Q: The target is a DUF2271 domain-containing protein from Gammaproteobacteria.

Target sequence: MFRGEKVIKTWAFLVLTLIFTVQARGAEIELSINLAKQTGEYHNPYVAVWIEDDAGKSVRTLVLWREGAKWLKDIRTWWRKVGRRAPELVDSVTSATRPAGDYRLNFSANDDNGEPLAQGNYTLKFEVVRENGGRAIIKQKFRLNGQAQSYDLQGTLETNPTKFSIKE

Starting minibinder: LEEEIKRLIKMIKFLKKINNELLERLEKVMKKGESEKNKRIISMLQKAMQQIDNIKLGIGAIAIQLIEIRDELERQ

This is the structural model for those sequences.
């Protein structure tokens, strides 16, 4: 009778189950971007959203809506670490601009290297710039502490009021 | 490793093209007004475009890892 083999297979199933459940962890970031409808001559705005740590260092770029390498100075950490070495990877972080409207986006709470962000205090920065138009920046302090959080982002001339949430 | 890196860059460019096509469709639906049907379609298109952008970021991270490995193999 091969009792030892049966026990080993049962243990392997338990380990596999535990590994699977561990893979489903991590905080989620939900961000609504609401680009205000404008009159007159209109170009879809450039949008950058990123996270800074307590020291003011950029640790995660969430959104970069623009074509090509223009205005990469808003993601200088990425450019210094990656972009100069492999400029052909610009398309991996950039996306086309978007018309006025509401956009609901979800992200894992990871840094730019794909590692989970440590618990602590951060600042979300959200910048909108229109060619021949205005510029707006929103700064929202937030905390990663294992608890769900929700923040109301005030409207600007370029954006309507929106929400920024942490879900656990 | 150079061929694998080139293939990943091609994948990123292809996904960018798909997102540009989805943006065109999104703009067309937005012009039709805000019926409940159109709001659902807009939401679905936006979600698909975000998923494509997230995949592009993941492929970019892989390409960066391969570049690091290539550089390590060429050192010394």

A: Every structure and every effect on binding here comes from computer prediction, not measurement.

Q: Round 1 edits the binder with K13->N, M30->W, Q46->V and E68->Y. K13 grazes the target's D91, M30 rests on its P99, and Q46 lies against its Y103 while hydrogen bonding to the D102 backbone. E68 has no steady partner.

A: The calculation disfavors the set, so the starting design remains the running best. The variant cannot be placed reliably on the target, which leaves no contacts to explain the loss.

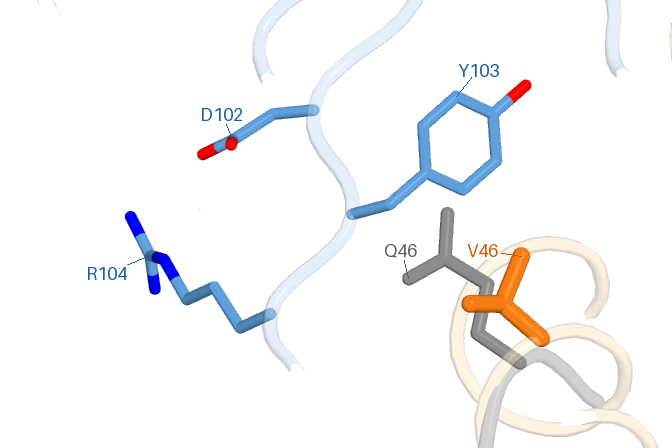
Q46->V beside the target's D102, Y103 and R104, with the old side chain gray, the new one orange and target residues blue. Throughout, dashed lines are the polar contacts of just the one model drawn; the text follows the consensus of the predictions, so the two can differ.

Q: Round 2 makes Q50->N, D53->E and D71->E in the binder's second helix. On the target, Q50 touches L105 and bonds to the N106 backbone, D53 bonds to S95 and forms a salt bridge with R98, and D71 pairs with R85.

A: Predicted affinity is higher, and this becomes the running best. N50 stays on L105 but bonds to the target's R104 backbone instead. E53 keeps S95 and gives up R98, while E71 keeps R85. These changes in length may let the same polar groups fit better, though no single edit can take the credit.

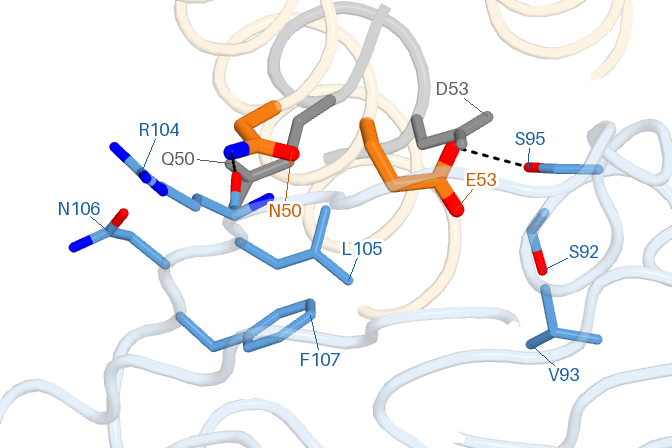
Q50->N and D53->E with the target's S95, R104, L105 and N106.

Q: Round 3 tries E27->R, N54->H and G60->L. The binder's E27 rests on the target's P99, N54 bonds to the target's N106 backbone, and G60 just reaches its S92.

A: Predicted affinity is far lower, and the edits are dropped. No dependable binding mode emerges. Leucine could crowd a spot where glycine leaves room, but that is a guess.

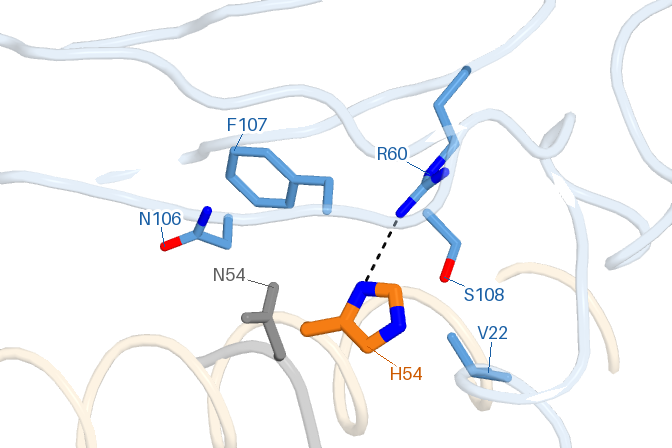
N54->H near the target's R60, N106 and F107.

Q: What about round 4, with M49->E, K56->N and I64->W? M49 brushes the target's R98, and I64 sits on its V82. K56 lies against its S92 and bonds to the backbone at D91 and T94.

A: The calculation strongly disfavors it, so the running best stands. The binder's placement is uncertain. Asparagine may be too short for lysine's backbone bonds, and tryptophan too bulky beside V82.

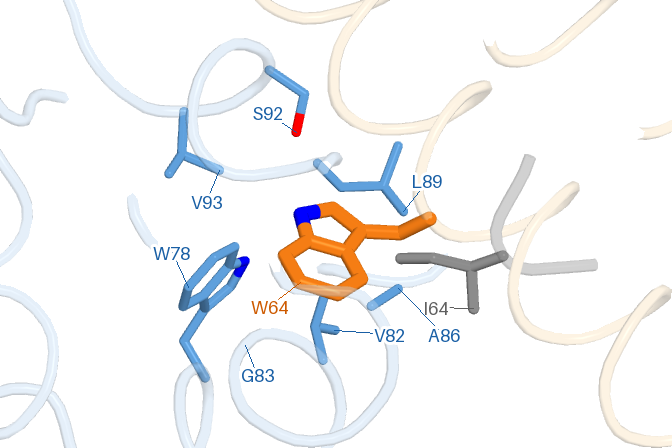
I64->W, with the variant laid onto the earlier pose, near the target's W78, V82 and L89.

Q: Round 5 brings Q46->Y, E53->N and A63->M. Q46 now bonds to the target's backbone at D102 and R104 and touches Y103. E53 bonds to the target's S95, and A63 nestles against its L89.

A: These are discarded, with much lower predicted affinity. Without a trustworthy pose, the added bulk at 46 and 63 cannot be separated from the lost charge and reach at 53.

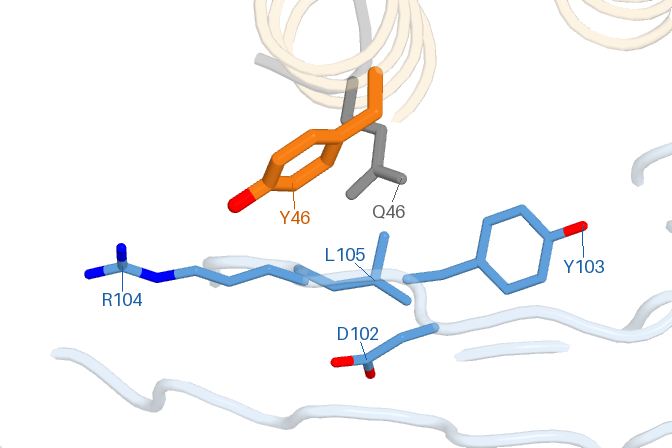
Q46->Y beside the target's D102, Y103 and R104.

Q: Round 6 combines I9->N, N20->L and K56->Y. I9 leans on the target's E88 and L89, N20 skims its A96, and K56 holds its backbone at D91 and T94.

A: Predicted affinity falls, and nothing is kept. N9 hardly reaches L89, and L20 still only skims A96. Y56 makes glancing contacts with no backbone bonds. The binder's K16 takes those bonds over but loses its salt bridge to D91. Tyrosine probably cannot replace lysine's flexible, charged tip among backbone carbonyls.

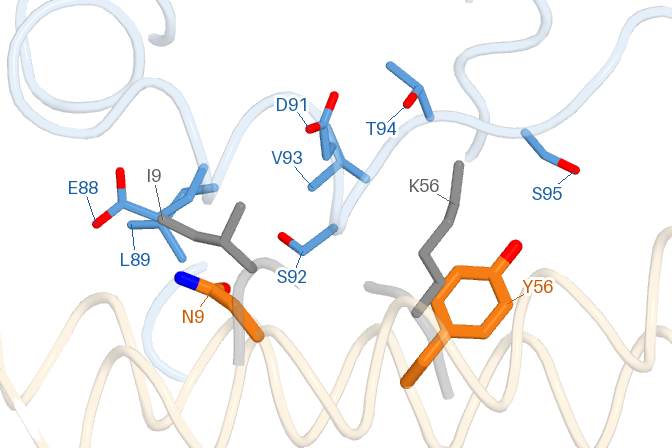
K56->Y and I9->N along the target's E88, L89, D91, S92 and T94.

Q: Round 7 has N19->E, S43->R, N54->Q and A61->F. N19 and S43 have no lasting partners, N54 bonds to the target's N106 backbone, and A61 barely reaches the target's loop at D112, N113 and G114.

A: The calculation favors this set, making it the running best. The binder shifts, and F61 packs against the target's T61, W78, W79 and D112. Q54 bonds to the target's R60 and L62 backbone and touches F107. E19 bonds to S95 and pairs with the target's R98, while R43 stays unengaged. Filling space with a ring and adding polar partners plausibly both help.

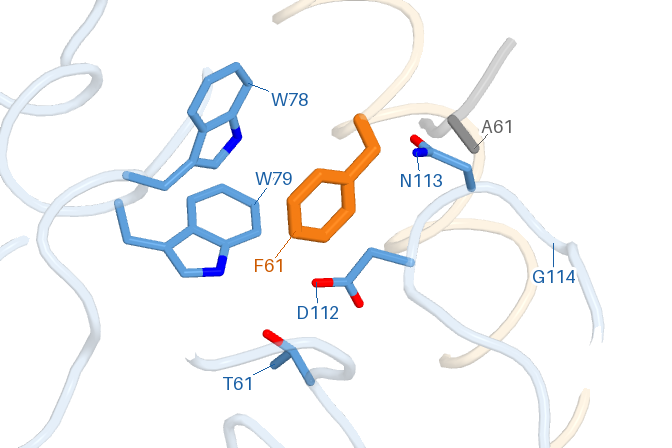
A61->F among the target's T61, W78, W79 and D112.

Q: In round 8, the edits are K56->S and F61->W. K56 now bonds to the target's S95 and its backbone at V93 and T94, and F61 has the contacts just described.

A: Predicted affinity is lower, so both are set aside. S56 only grazes V93. W61 keeps the target's W78 and gains a hydrogen bond to D112, but leaves T61 and W79. That bond apparently does not make up for the lost lysine bonds and packing.

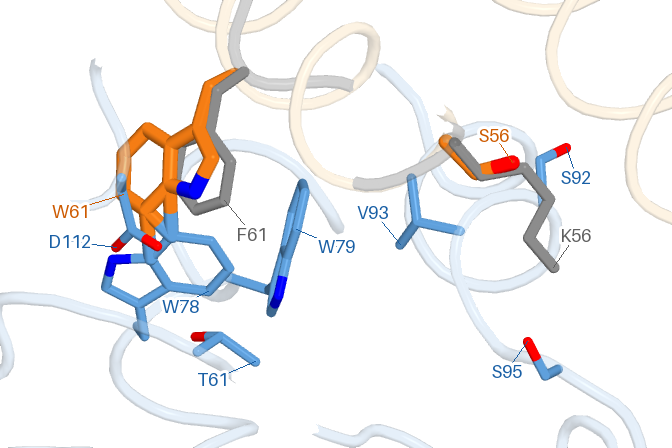
F61->W and K56->S with the target's T61, W78, V93, S95 and D112.

Q: Round 9 swaps L57->I and I64->M. L57 rests on the target's T61, and I64 sits among its W78, W79, V82 and L89.

A: The pair is heavily disfavored by the calculation and goes no further. The binder moves, with I57 now by the target's S92 and V93 and M64 retaining only L89. Both swaps stay hydrophobic, which suggests that shape matters here too.

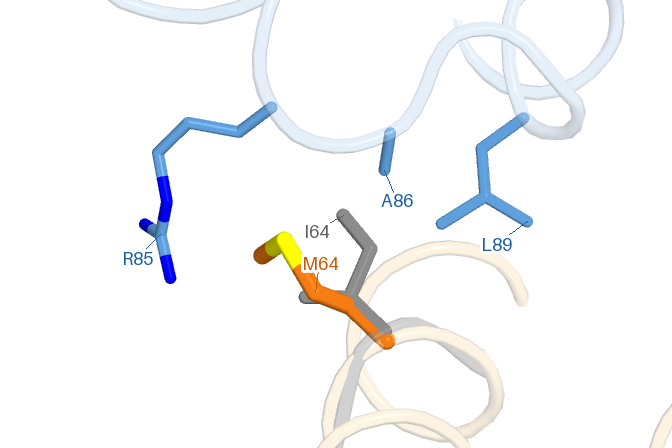
I64->M, with the old binder laid onto the new pose, near the target's R85, A86 and L89.

Q: Round 10 tests N20->D and E27->Y. N20 skims the target's A96, and E27 lies on its P99.

A: Predicted affinity drops, leaving the running best in place. Both new residues keep the old contacts, while the binder's K16 and K56 lose bonds to the target's backbone. The local contacts do not explain why.

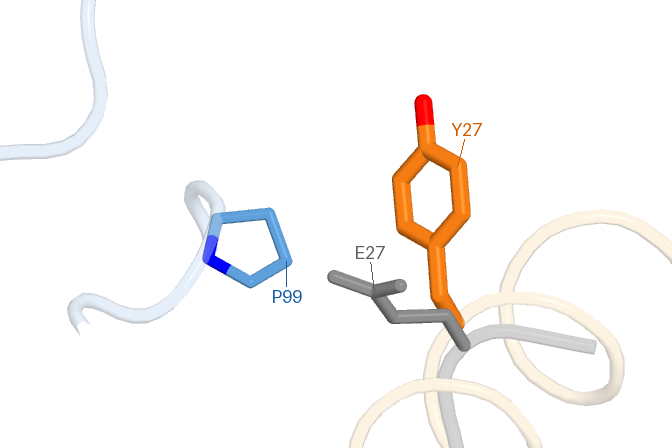
E27->Y against the target's P99.

Q: Round 11 makes I12->A, N50->Q and F61->A. On the target, I12 covers S92 and V93, N50 touches L105 and bonds to the N106 backbone, and F61 meets T61, W78, W79 and D112.

A: The calculation disfavors this variant, and it is dropped. Q50 keeps the same partners, but A12 loses V93 and A61 barely reaches D112. Lost hydrophobic packing is the likeliest cause.

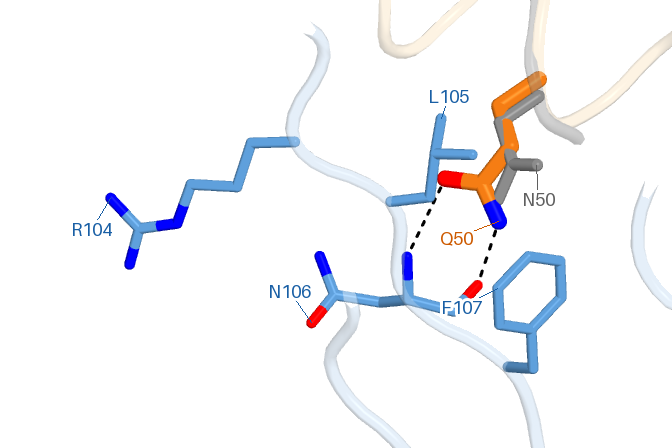
N50->Q beside the target's R104, L105, N106 and F107.

Q: Round 12 has K16->N, G60->S and I64->Y. K16 bonds to the target's backbone at D91 and T94 and touches S92. G60 lightly meets the target's L89 and V93, and I64 packs among its W78, W79, V82 and L89.

A: Predicted affinity is far lower, so none is kept. N16 makes no backbone bonds, S60 adds only light contact, and Y64 keeps just W78 and V82. The binder's K56 also loses its backbone bonds. A short residue at 16 and a large one at 64 may each unseat the binder.

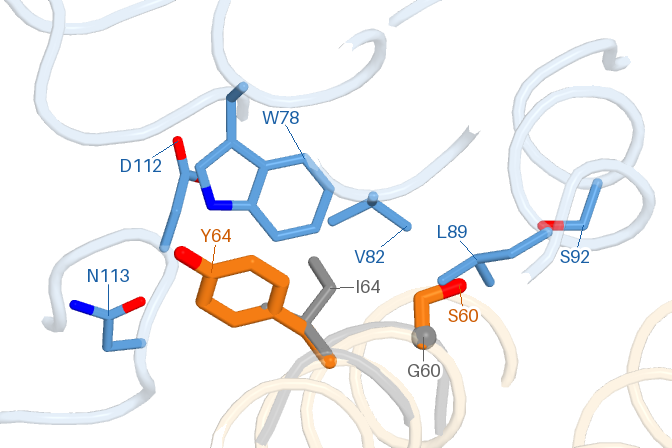
I64->Y and G60->S, with the old binder laid onto the new pose, near the target's W78, V82, L89 and S92.

Q: Round 13 pairs Q46->M with G58->R. Q46 touches the target's Y103 and bonds to its D102 backbone, while G58 has no steady contact.

A: Predicted affinity rises, and both edits join the running best. M46 stays on Y103 without the hydrogen bond. R58 reaches the target's N113, packing against it and bonding to its backbone. The gain could come from that contact, from methionine's fit on the ring, or from replacing a helix-weakening glycine.

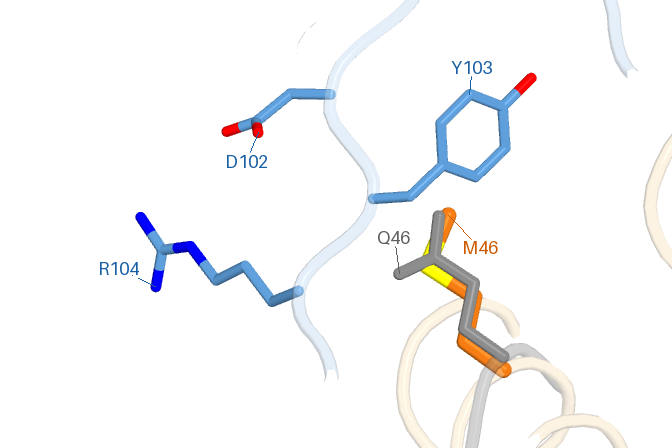
Q46->M beside the target's D102, Y103 and R104.

Q: Round 14 tries I12->L and E34->K. I12 covers the target's S92 and V93, and E34 sits in a binder loop without a regular partner.

A: The calculation favors the pair, which carries forward. L12 covers the same residues, K34 stays unengaged, and the binder's L57 gains the target's L62. Leucine may seat the helices better, but the contacts do not settle it.

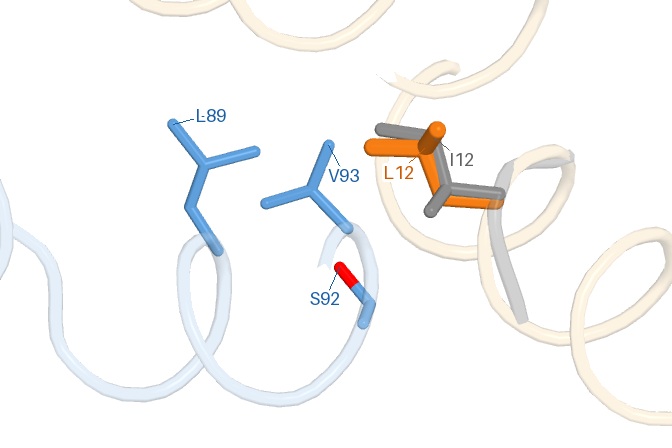
I12->L, with the old binder laid onto the new pose, by the target's L89, S92 and V93.

Q: Round 15 makes R40->K and I64->V. R40 has no lasting target contact, and I64 now rests on the target's V82.

A: Predicted affinity is about the same, so the running best stays. K40 remains unengaged, and V64 touches the target's W78 and V82. A compact, branched side chain seems to be enough here.

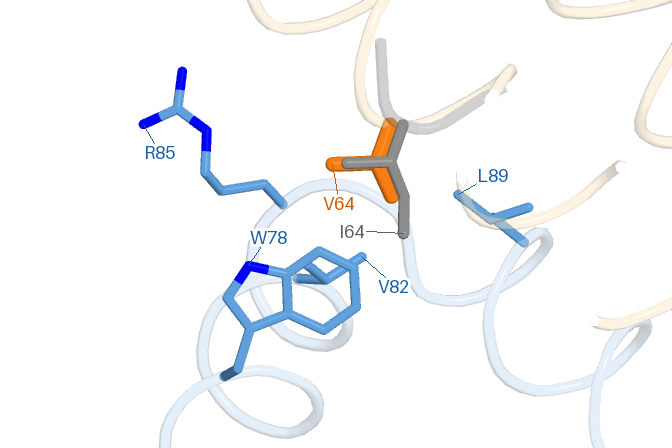
I64->V near the target's W78 and V82.

Q: Round 16 combines L12->T, K13->H, I55->V and F61->R. L12 covers the target's S92 and V93, K13 forms a salt bridge with its E88, and F61 now touches its T61 and D112. I55 has no steady partner.

A: This is disfavored by the calculation and not adopted. T12 keeps its contacts and adds a bond to S92, H13 leaves E88 for S92, and V55 stays unengaged. R61 forms a salt bridge with D112 but loses T61. The new polar contacts apparently do not repay what is lost.

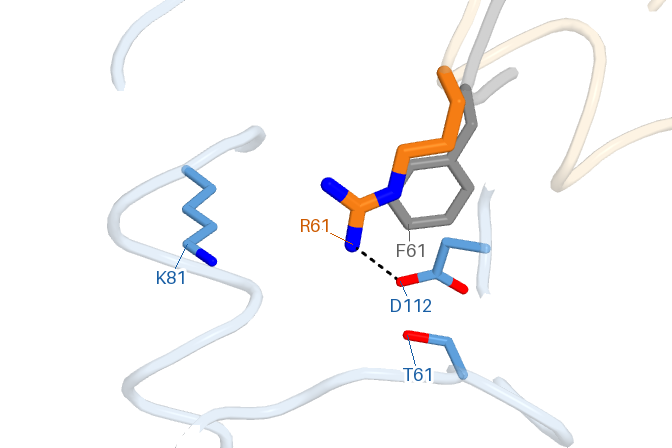
F61->R with the target's T61, K81 and D112.

Q: Round 17 brings E19->N, N50->H, E53->D and R58->A. On the target, E19 engages S95 and R98, N50 meets L105 and the N106 backbone, E53 now bonds to W65 and the L64 backbone, and R58 holds N113.

A: Predicted affinity is lower, and the set is dropped. H50 adds the target's F107, but N19 barely meets S95 and A58 loses N113. D53 keeps W65 and trades the L64 backbone for S95 and R98. The shortened side chains probably cost more than histidine adds.

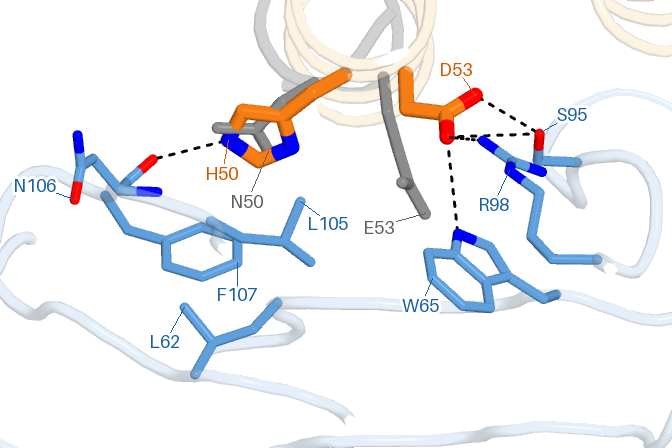
E53->D and N50->H with the target's W65, S95, R98, L105 and F107.

Q: Round 18 tests E53->D and F61->A. E53 bonds to the target's W65 and L64 backbone, and F61 packs against its T61 and D112.

A: The calculation disfavors reverting to these starting residues, so the running best holds. D53 gives up its old bonds for a salt bridge with R98, and A61 only brushes D112. Glutamate's reach and phenylalanine's bulk may both matter, but they change together here.

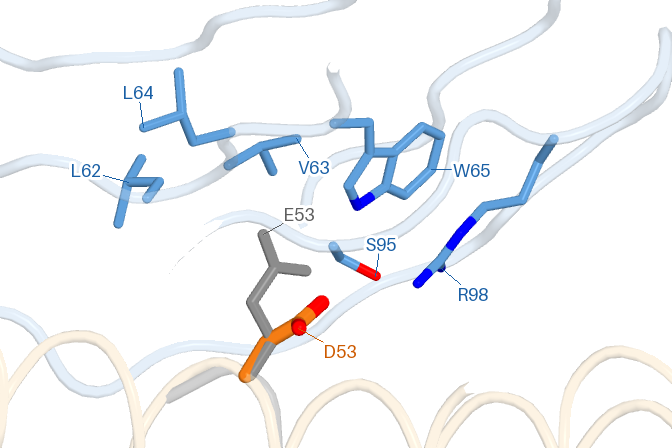
E53->D among the target's L64, W65, S95 and R98.

Q: Which design is best overall?

A: The round 14 design, which carries the edits from rounds 2, 7, 13 and 14. Its predicted affinity is far higher than the start's, and its interface is modelled with confidence.

Its sequence is: LEEEIKRLIKMLKFLKKIENELLERLEKVMKKGKSEKNKRIIRMLMKAMNQIEQIKLRIGFIAIQLIEIREELERQ

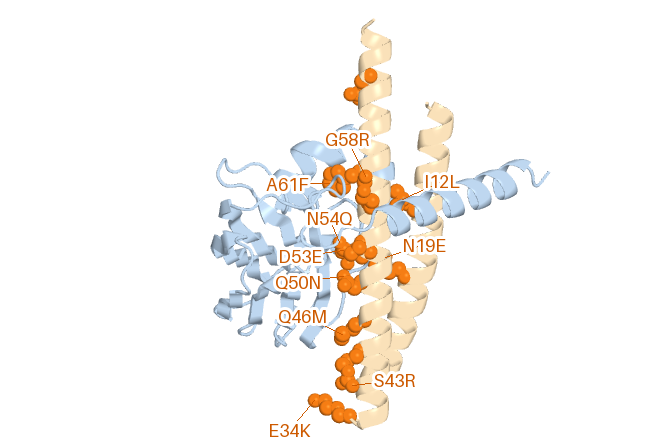
The whole final complex, with the target pale blue, the binder pale orange and side chains that differ from the start as orange spheres.

Q: What does this target want from a binder?

A: The predictions favor long polar side chains that reach its backbone. Binder lysines at 16 and 56 hold the target's stretch from D91 to S95. Glutamate at 53 and glutamine at 54 bond to its strand from R60 to W65, and arginine at 58 reaches its N113. Glutamates at 19 and 71 pair with the target's R98 and R85, and lysine at 13 with its E88.

They also favor well-sized hydrophobic residues: isoleucine at 9 on the target's L89, leucine at 12 on V93, methionine at 46 on Y103, leucine at 57 and phenylalanine at 61 on T61, and isoleucine or valine at 64 on V82.

The predictions argue against replacing the lysines at 16 and 56, shortening 53, putting small or polar residues at 12, exchanging the phenylalanine at 61, or putting larger or longer side chains at 60 and 64. Since every round changes several residues, each of these preferences is an inference.